# Antibody Fv variants against ribosomal protein bS6

The target is small ribosomal subunit protein bS6 from Alphaproteobacteria.

Target sequence: MNKFEAVLLVSPEISNSQLNKELENFENLLANSKGKVINKENWGLKDLSFSIFNFKKAFYKYFQIEINGNEIKNLSKNLGQNDNILRHLFIRVEKHQELPTKLINEKE

Starting Fv, with VH and VL each numbered sequentially: VH: QVQLVQSGAEVKKPGSSVKVSCKASGYTFSLYSISWVRQAPGQGLEWMGRISLFKGNTNYAQKFQGRVTITADKSTSTAYMELSSLRSEDTAVYYCARRLRRTGVGAALGYWGQGTTVTVSS VL: QSVLTQPPSASGTPGQRVTISCSGSSSIIGTYDVNWYQQLPGTAPKLLIYDDDERPRGVPDRFSGSKSGTSASLAISGLQSEDEADYYCAARELNTGNLVFGGGIKLTVL

Computed backbone of the complex, before any changes:
């Protein structure tokens, strides 16, 4: 098991209900790959420094996860097929950062 | 009206490559994914892979990984599937198909090309 | 590799109701929606059902889909001779997100 921090950038066009379904789907993908969500934060709707697929904003969701590192490639392939997930980032870490982050969306 | 018009039938020798085209019309090409699906004579449907014109990425079925390349040209609204190192078992009808929805997790293929017969024989 | 299993054939008479099944593991039927395709002889497949039970525009309401657990079903009521075709279920495999088709079922209308 390796430690990763993950960020999902989700389409700004979807409702909160659809956003929740997308996040549940991600957690299901992790569980199916024997991974675990340690913590998560909602970073909210944020401006992008450059547009992604003609969007200038995205919903940001942060996860602290543990998963075997050899599963990341398949997880990334699956996320790539979901056009509501504009971008995803996985960063391997030695130790999960302290929560809350400075990026947390307090309006949630 | 959404239309997908594919290139004509091809006869190929083992070891060669084939590149099938799929010209799309009636919608904004850059917003939808296109999949390639094949069907050998008397057999079922077999998904080969897809390209997202929206995200610009590709995904391939493991069986075809390393032999298939799916590309697109947005200026001509045309998707392509290239299959290399052809064998006789690659004889099939090859379809392009557009995803029904622009976004979401569903993968339903709402619109299909007419199919392209590729015959691989000595 | 995940598999969707369909019986190889089915039959019915005009006017009857026929149910066509599709089964798989929870890694292929359970998270993602099931869709169904009809393929008439010599033609491209046609989408019949998406999102487990929704019909595209132009598909008659005598076609219906359902899903329960790791099993999905296509029901055809008021069977007609033009319903003689091959029928495929399909779903995304959870691990990769790749679309997988069932083996297909040949429906004969007697």
């Amino acid at each position: 098991m390796n430690k990763f921090e993950a960020v999902l950038l989700v389409s700004p066009e979807i409702s909160n209900s659809q956003l929740n379904k997308e996040l549940e789907n991600f957690e299901n993908l992790l569980a199916n790959s024997k991974g675990k969500v340690i913590n998560k934060e909602n970073w909210g709707l944020k401006d992008l420094s450059f547009s992604i697929f003609n969007f200038k904003k995205a919903f940001y969701k942060y996860f602290q996860i543990e998963i075997n590192g050899n599963e990341i490639k398949n997880l990334s392939k699956n996320l790539g097929q979901n056009d509501n997930i504009l971008r995803h980032l996985f960063i391997r870490v030695e130790k999960h950062q302290e929560l809350p982050t400075k990026l947390i969306n307090e309006k949630e | 009206q959404v239309q997908l018009v594919q290139s004509g039938a091809e006869v190929k020798k083992p070891g060669s490559s084939v590149k099938v085209s799929c010209k799309a019309s009636g919608y904004t090409f850059s917003l939808y994914s296109i999949s390639w699906v094949r069907q050998a004579p008397g057999q079922g449907l077999e998904w080969m892979g897809r390209i997202s014109l929206f995200k610009g990425n590709t995904n391939y079925a493991q069986k075809f990984q390393g032999r298939v390349t799916i590309t697109a040209d947005k200026s001509t609204s045309t998707a392509y599937m290239e299959l290399s190192s052809l064998r006789s078992e690659d004889t099939a009808v090859y379809y392009c198909a557009r995803r029904l929805r622009r976004t979401g997790v569903g993968a339903a293929l709402g619109y299909w090309g007419q199919g392209t017969t590729v015959t691989v024989s000595s | 590799q995940s598999v969707l299993t369909q019986p190889p054939s089915a039959s019915g008479t005009p006017g009857q109701r026929v149910t066509i099944s599709c089964s798989g593991s929870s890694s292929i039927i359970g998270t993602y929606d099931v869709n169904w395709y009809q393929q008439l002889p010599g033609t491209a497949p046609k989408l019949l059902i998406y999102d487990d039970d929704e019909r595209p525009r132009g598909v008659p309401d005598r076609f219906s889909g359902s899903k329960s657990g790791t099993s999905a079903s296509l029901a055809i009521s008021g069977l007609q001779s033009e319903d003689e075709a091959d029928y495929y279920c399909a779903a995304r495999e959870l691990n990769t997100g790749n679309l997988v088709f069932g083996g297909g079922i040949k429906l004969t209308v007697l």

All structures and binding outcomes here are computed predictions, not laboratory measurements.

## 1. VH N59L

VH Asn59, in CDR-H2, hydrogen-bonds to the backbone of target Lys77 and rests against Gln81. With leucine, predicted affinity is essentially unchanged, and the start remains the running best. Leucine keeps the Gln81 contact, so the hydrogen bond seems dispensable, although contacts also rearrange elsewhere.

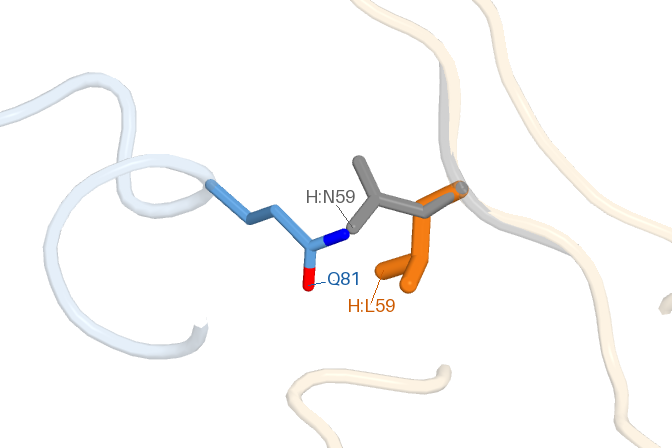
VH N59L near target Gln81, with the old binder overlaid on the new pose (old side chain gray, new orange, target blue). In every panel, a dashed line is a polar contact in that particular model; only those that persist from model to model count as bonds in the text.

## 2. VH K55V

VH Lys55, in CDR-H2, lies against target Phe53 and Asp83 and hydrogen-bonds to the backbone of Leu79, Gly80, Asn82 and Ile85. Valine is predicted to weaken binding greatly, and no reliable pose emerges. The lysine's amine probably caps carbonyls exposed at the end of a target helix, which a short hydrocarbon cannot do.

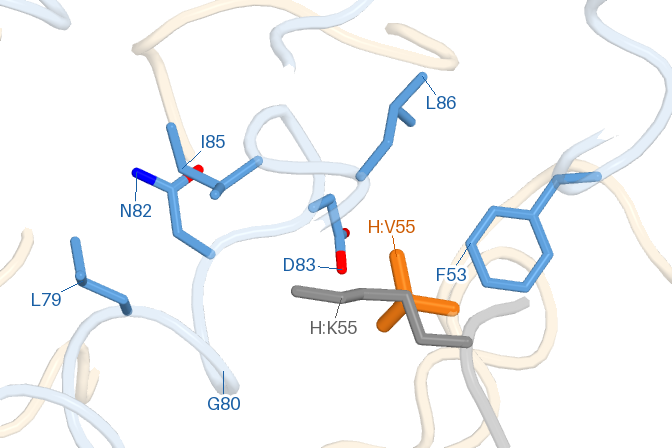
VH K55V with target Phe53, Leu79, Gly80, Asn82 and Ile85.

## 3. VL N98V

VL Asn98, in CDR-L3, hydrogen-bonds to target Gln81. The mutant is predicted to bind about as well as the running best and is not kept. Valine finds no lasting partner, suggesting that the bond matters little or that new CDR-H3 contacts compensate.

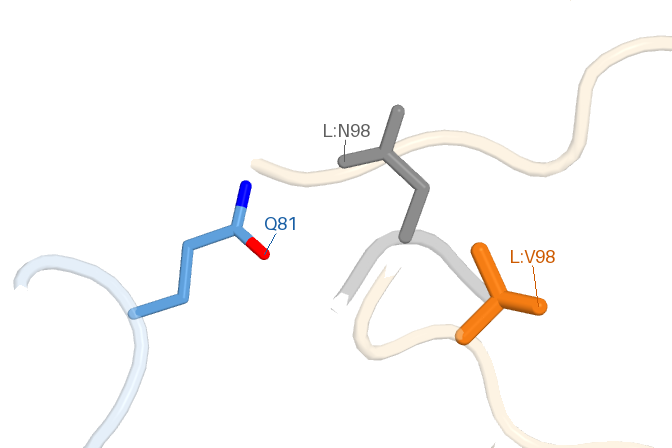
VL N98V with target Gln81.

## 4. VH R99M, VH V105S and VL T31L

In CDR-H3, VH Arg99 grazes target Asp83, and VH Val105 grazes target Glu22, Asn25 and Asn82. VL Thr31, in CDR-L1, brushes target Asn25 and Asn28. Predicted affinity increases, making this the running best.

The new residues contribute little direct contact, but the pose shifts: VH Ser33 now bonds to target Asp83, and VH Arg102 reaches target Phe53 and Phe55. The benefit may come from this repositioning, and no single mutation can be credited.

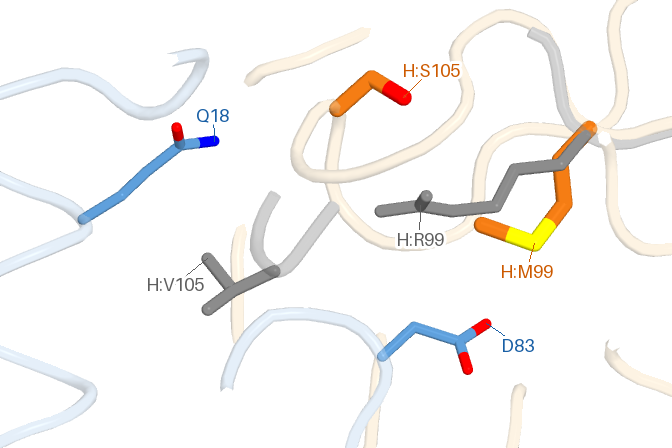
VH V105S and R99M with target Gln18 and Asp83, the old binder overlaid on the new pose.

## 5. VH R102S and VH T103L

VH Arg102 bonds to the backbone of target Phe53 and leans on Phe55. VH Thr103 hydrogen-bonds to target Ser11 and Glu13 and touches Phe55, Asp83 and Asn84. The pair underperforms in silico. The pose moves, and both new residues meet target Gln18, probably a poor exchange for CDR-H3's polar contacts with the target loops.

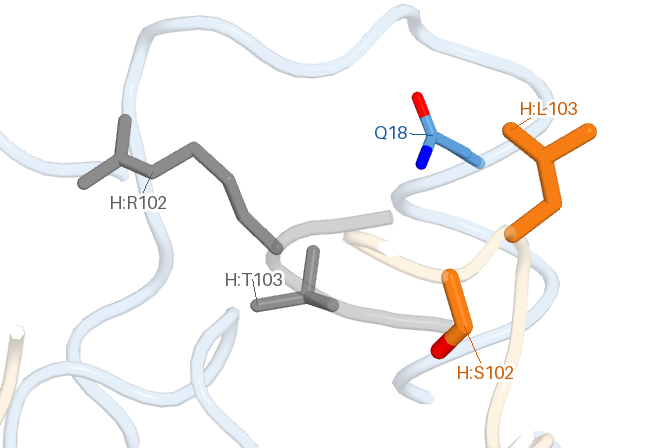
VH R102S and T103L with target Gln18, the old binder overlaid on the new pose.

## 6. VH S33M and VH T58N

VH Ser33, in CDR-H1, hydrogen-bonds to target Asp83, while VH Thr58, in CDR-H2, only skims target Gln81. Predicted affinity decreases sharply, and the Fv cannot be placed with confidence. Methionine may crowd the aspartate while removing its partner, though the mutations are not tested separately.

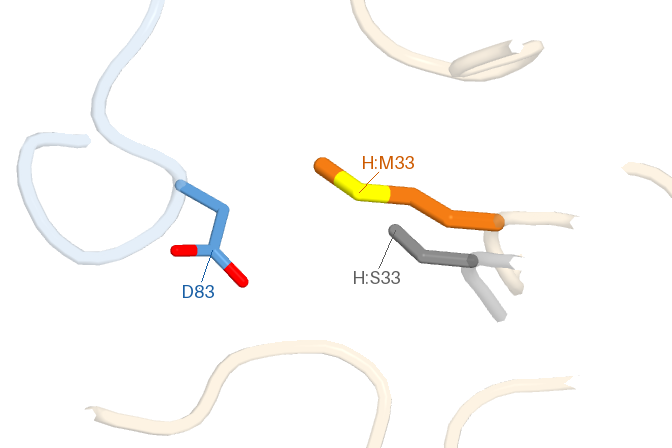
VH S33M with target Asp83.

## 7. VH S33Y and VH R102L

These mutations replace the serine bonded to target Asp83 and the arginine beside target Phe53 and Phe55. The mutant is predicted to bind far worse. Both new residues make only glancing contacts, and VH Ser52 and VH Phe54 lose their hold on Asp83. Tyrosine is plausibly too large here, and leucine's side chain cannot hydrogen-bond.

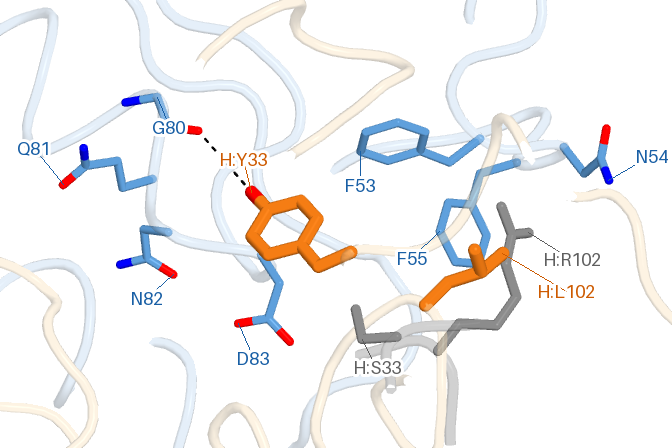
VH S33Y and R102L with target Phe53, Phe55, Gln81 and Asp83.

## 8. VH K55A, VH N57S and VL N95V

VH Lys55 bonds to the backbone of target Gly80, Asn82 and Ile85. Nearby VH Asn57 also bonds to Gly80 and touches Gln81, while VL Asn95, in CDR-L3, brushes target Asn25 and Leu29. Together the mutations are predicted to diminish binding severely, leaving no dependable pose. Losing the lysine could be enough, judging from mutant 2.

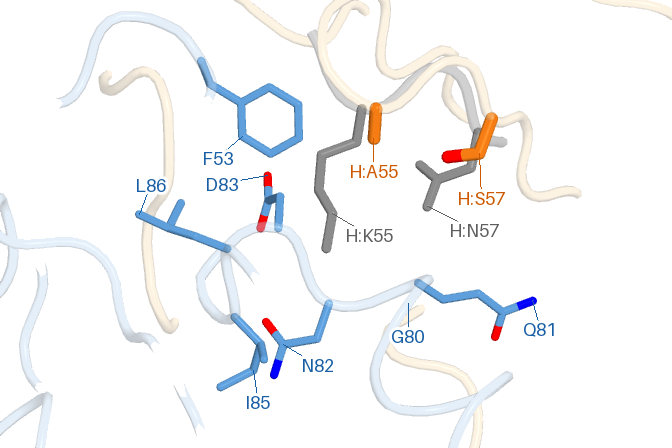
VH K55A and N57S with target Phe53, Gly80, Gln81, Asn82 and Ile85.

## 9. VH F54R, VH K55P and VL D33S

VH Phe54 sits against target Phe53 and Asp83, next to the backbone-binding VH Lys55. VL Asp33, in CDR-L1, bonds to target Gln18 and forms a salt bridge with Lys21. This combination underperforms badly in silico. With no trustworthy pose, the cause is uncertain, but proline removes the amine and may distort CDR-H2.

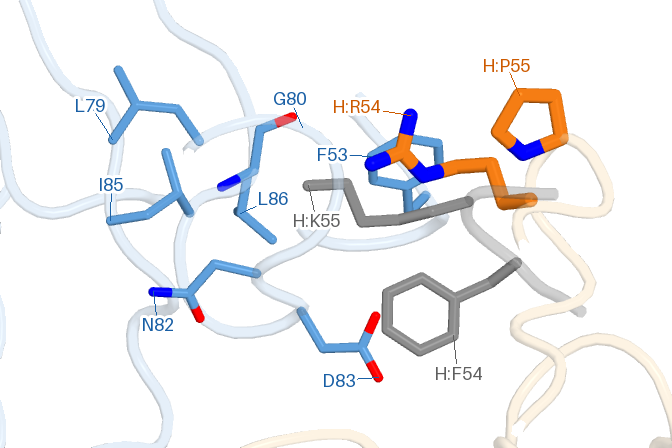
VH F54R and K55P, overlaid on the earlier pose, with target Phe53, Gly80, Asp83 and Ile85.

## 10. VH K55Y and VL L94T

VH Lys55 engages the helix end around target Gly80, and VL Leu94, in CDR-L3, rests on target Asn25. Predicted affinity decreases steeply, and no clear pose is found. Tyrosine is long and polar at its tip, but its neutral hydroxyl is probably no substitute for a charged amine.

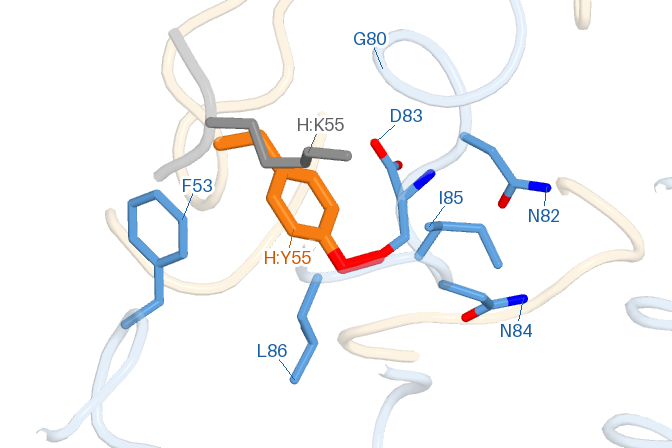
VH K55Y with target Phe53, Gly80, Asn82 and Ile85.

## 11. VL N95L

VL Asn95 makes only faint contact with target Asn25 and Leu29. Leucine is predicted to strengthen binding and joins the running best. It settles against target Asn28 and Leu29, suggesting that this helix face suits a nonpolar partner. Here the gain belongs to a single mutation.

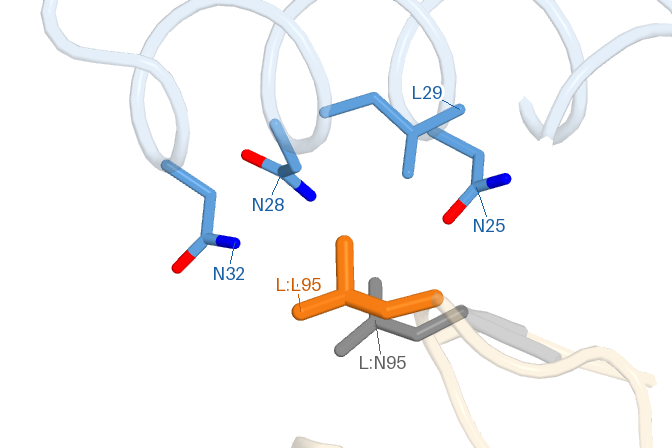
VL N95L with target Asn25, Asn28, Leu29 and Asn32.

## 12. VH K55Y, VH N59T and VL L95N

VH Lys55 holds the target backbone around Gly80, VH Asn59 skims target Gln81, and VL Leu95 covers target Asn28 and Leu29. The mutant is predicted to bind much worse and has no reliable pose. It both removes the lysine and reverses mutant 11, and each probably contributes.

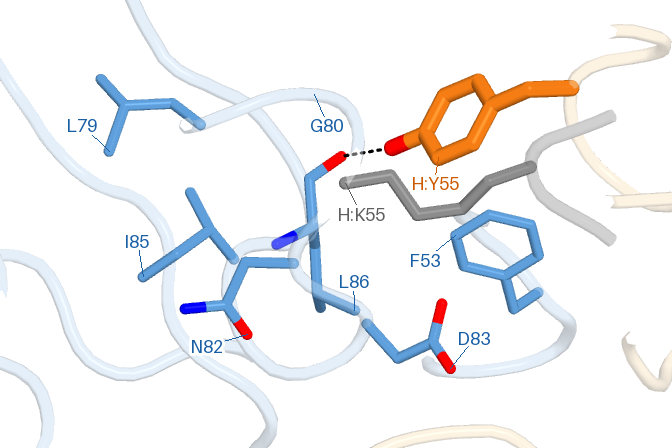
VH K55Y with target Leu79, Gly80, Asn82 and Ile85.

## 13. VH N57I, VL R92W and VL L95S

VH Asn57 bonds to the backbone of target Gly80. In CDR-L3, VL Arg92 pairs with target Glu22, and VL Leu95 lies on target Asn28 and Leu29. These mutations are predicted to weaken binding markedly. Tryptophan meets target Asn82, but isoleucine and serine hardly engage. The lost hydrogen bond, salt bridge and nonpolar contact may all matter.

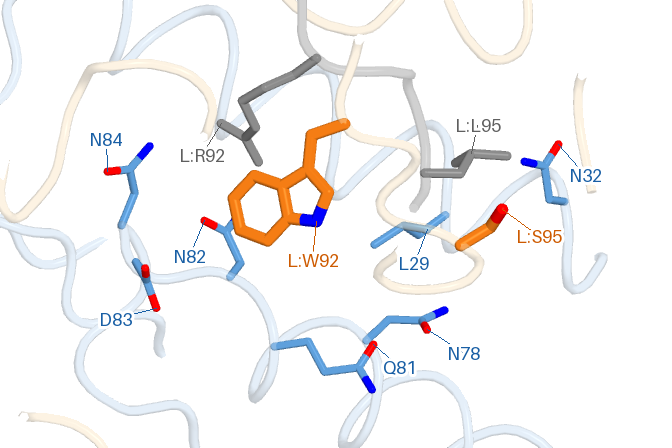
VL R92W and L95S with target Leu29, Asn32, Asn78 and Asn82.

## 14. VH S33R and VH N59F

VH Ser33 bonds to target Asp83, and VH Asn59 lightly touches target Gln81. Predicted affinity decreases greatly. The new arginine forms a salt bridge with Asp83 and phenylalanine covers Gly80 and Gln81, but VH Arg50 and VH Ser52 lose their bonds to Asp83. An attractive new pairing may thus disrupt an existing network.

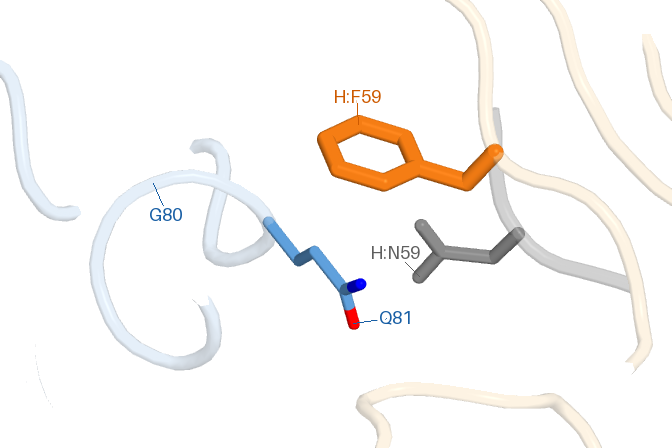
VH N59F with target Gly80 and Gln81.

## 15. VH R102K, VL D33R and VL L94F

VH Arg102 contacts target Phe53 and Phe55, VL Asp33 engages target Gln18 and Lys21, and VL Leu94 touches target Asn25. The mutant underperforms by a wide margin in silico.

In a shifted pose, the lysine meets target Glu13 and Ile14, the arginine pairs with Glu24, and the phenylalanine reaches Leu29 and Asn32. VH Thr103, however, leaves target Ser11. That loss and the positive charge placed beside target Lys21 may outweigh the gains.

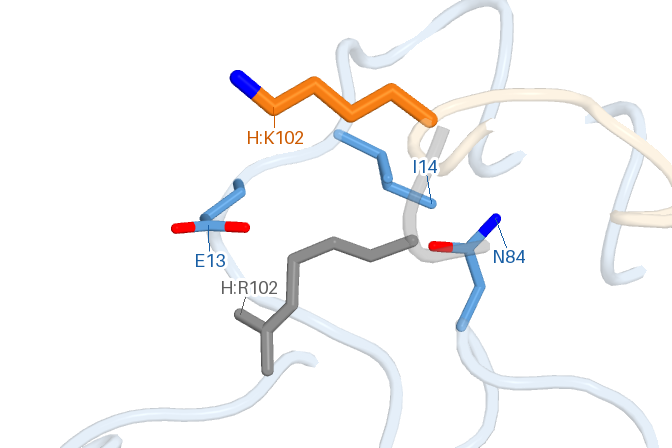
VH R102K with target Glu13, Ile14 and Asn84, the old binder overlaid on the new pose.

## 16. VH M99R and VL L31S

VH Met99 grazes target Asp83, and the backbone of VL Leu31 bonds to target Lys21. The pair is predicted to boost binding and becomes the running best.

The restored arginine now forms a salt bridge with Asp83, which it lacks in the starting pose, and the serine's backbone bonds to target Asn25. Charge pairing is a plausible reason, although either mutation could be responsible.

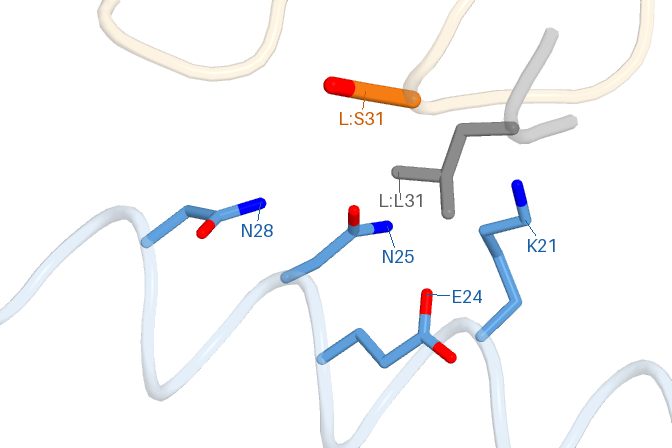
VL L31S with target Lys21, Glu24, Asn25 and Asn28.

## The resulting design

Mutant 16 is the best overall and is predicted to bind far better than the start. Its net mutations are VH V105S, VL T31S and VL N95L.

Final sequence: VH: QVQLVQSGAEVKKPGSSVKVSCKASGYTFSLYSISWVRQAPGQGLEWMGRISLFKGNTNYAQKFQGRVTITADKSTSTAYMELSSLRSEDTAVYYCARRLRRTGSGAALGYWGQGTTVTVSS VL: QSVLTQPPSASGTPGQRVTISCSGSSSIIGSYDVNWYQQLPGTAPKLLIYDDDERPRGVPDRFSGSKSGTSASLAISGLQSEDEADYYCAARELLTGNLVFGGGIKLTVL

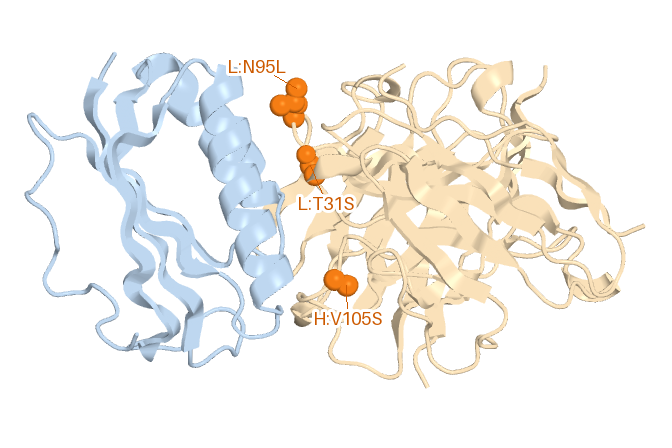
The final complex, with the target pale blue, the binder pale orange and side chains that differ from the start as orange spheres.

## What the predictions favor

The predictions favor a binder anchored where the target's helix gives way to a loop, from Leu79 to Ile85. Lysine at VH 55 bonds to that backbone, and every replacement tried is predicted to bind far worse, though only valine is tested alone. Beside it, aromatic VH Phe54 meets target Phe53, and polar VH Asn57 bonds to target Gly80. Target Asp83 appears best served by a small hydrogen-bonding residue at VH 33, with arginines at VH 50 and 99.

Around this anchor, the favored design keeps VH Arg102 and VH Thr103 for polar contacts with the target loops at Ser11, Glu13 and Phe53. Leucines at VL 94 and 95 cover the helix around target Leu29, with the clearest evidence at VL 95. VH 59 and VL 98 each tolerate a nonpolar replacement.

The predictions argue against replacing VH Lys55 and, less certainly because the mutations come in groups, against bulk at VH 33, shorter side chains at VH 102 and positive charge facing target Lys21.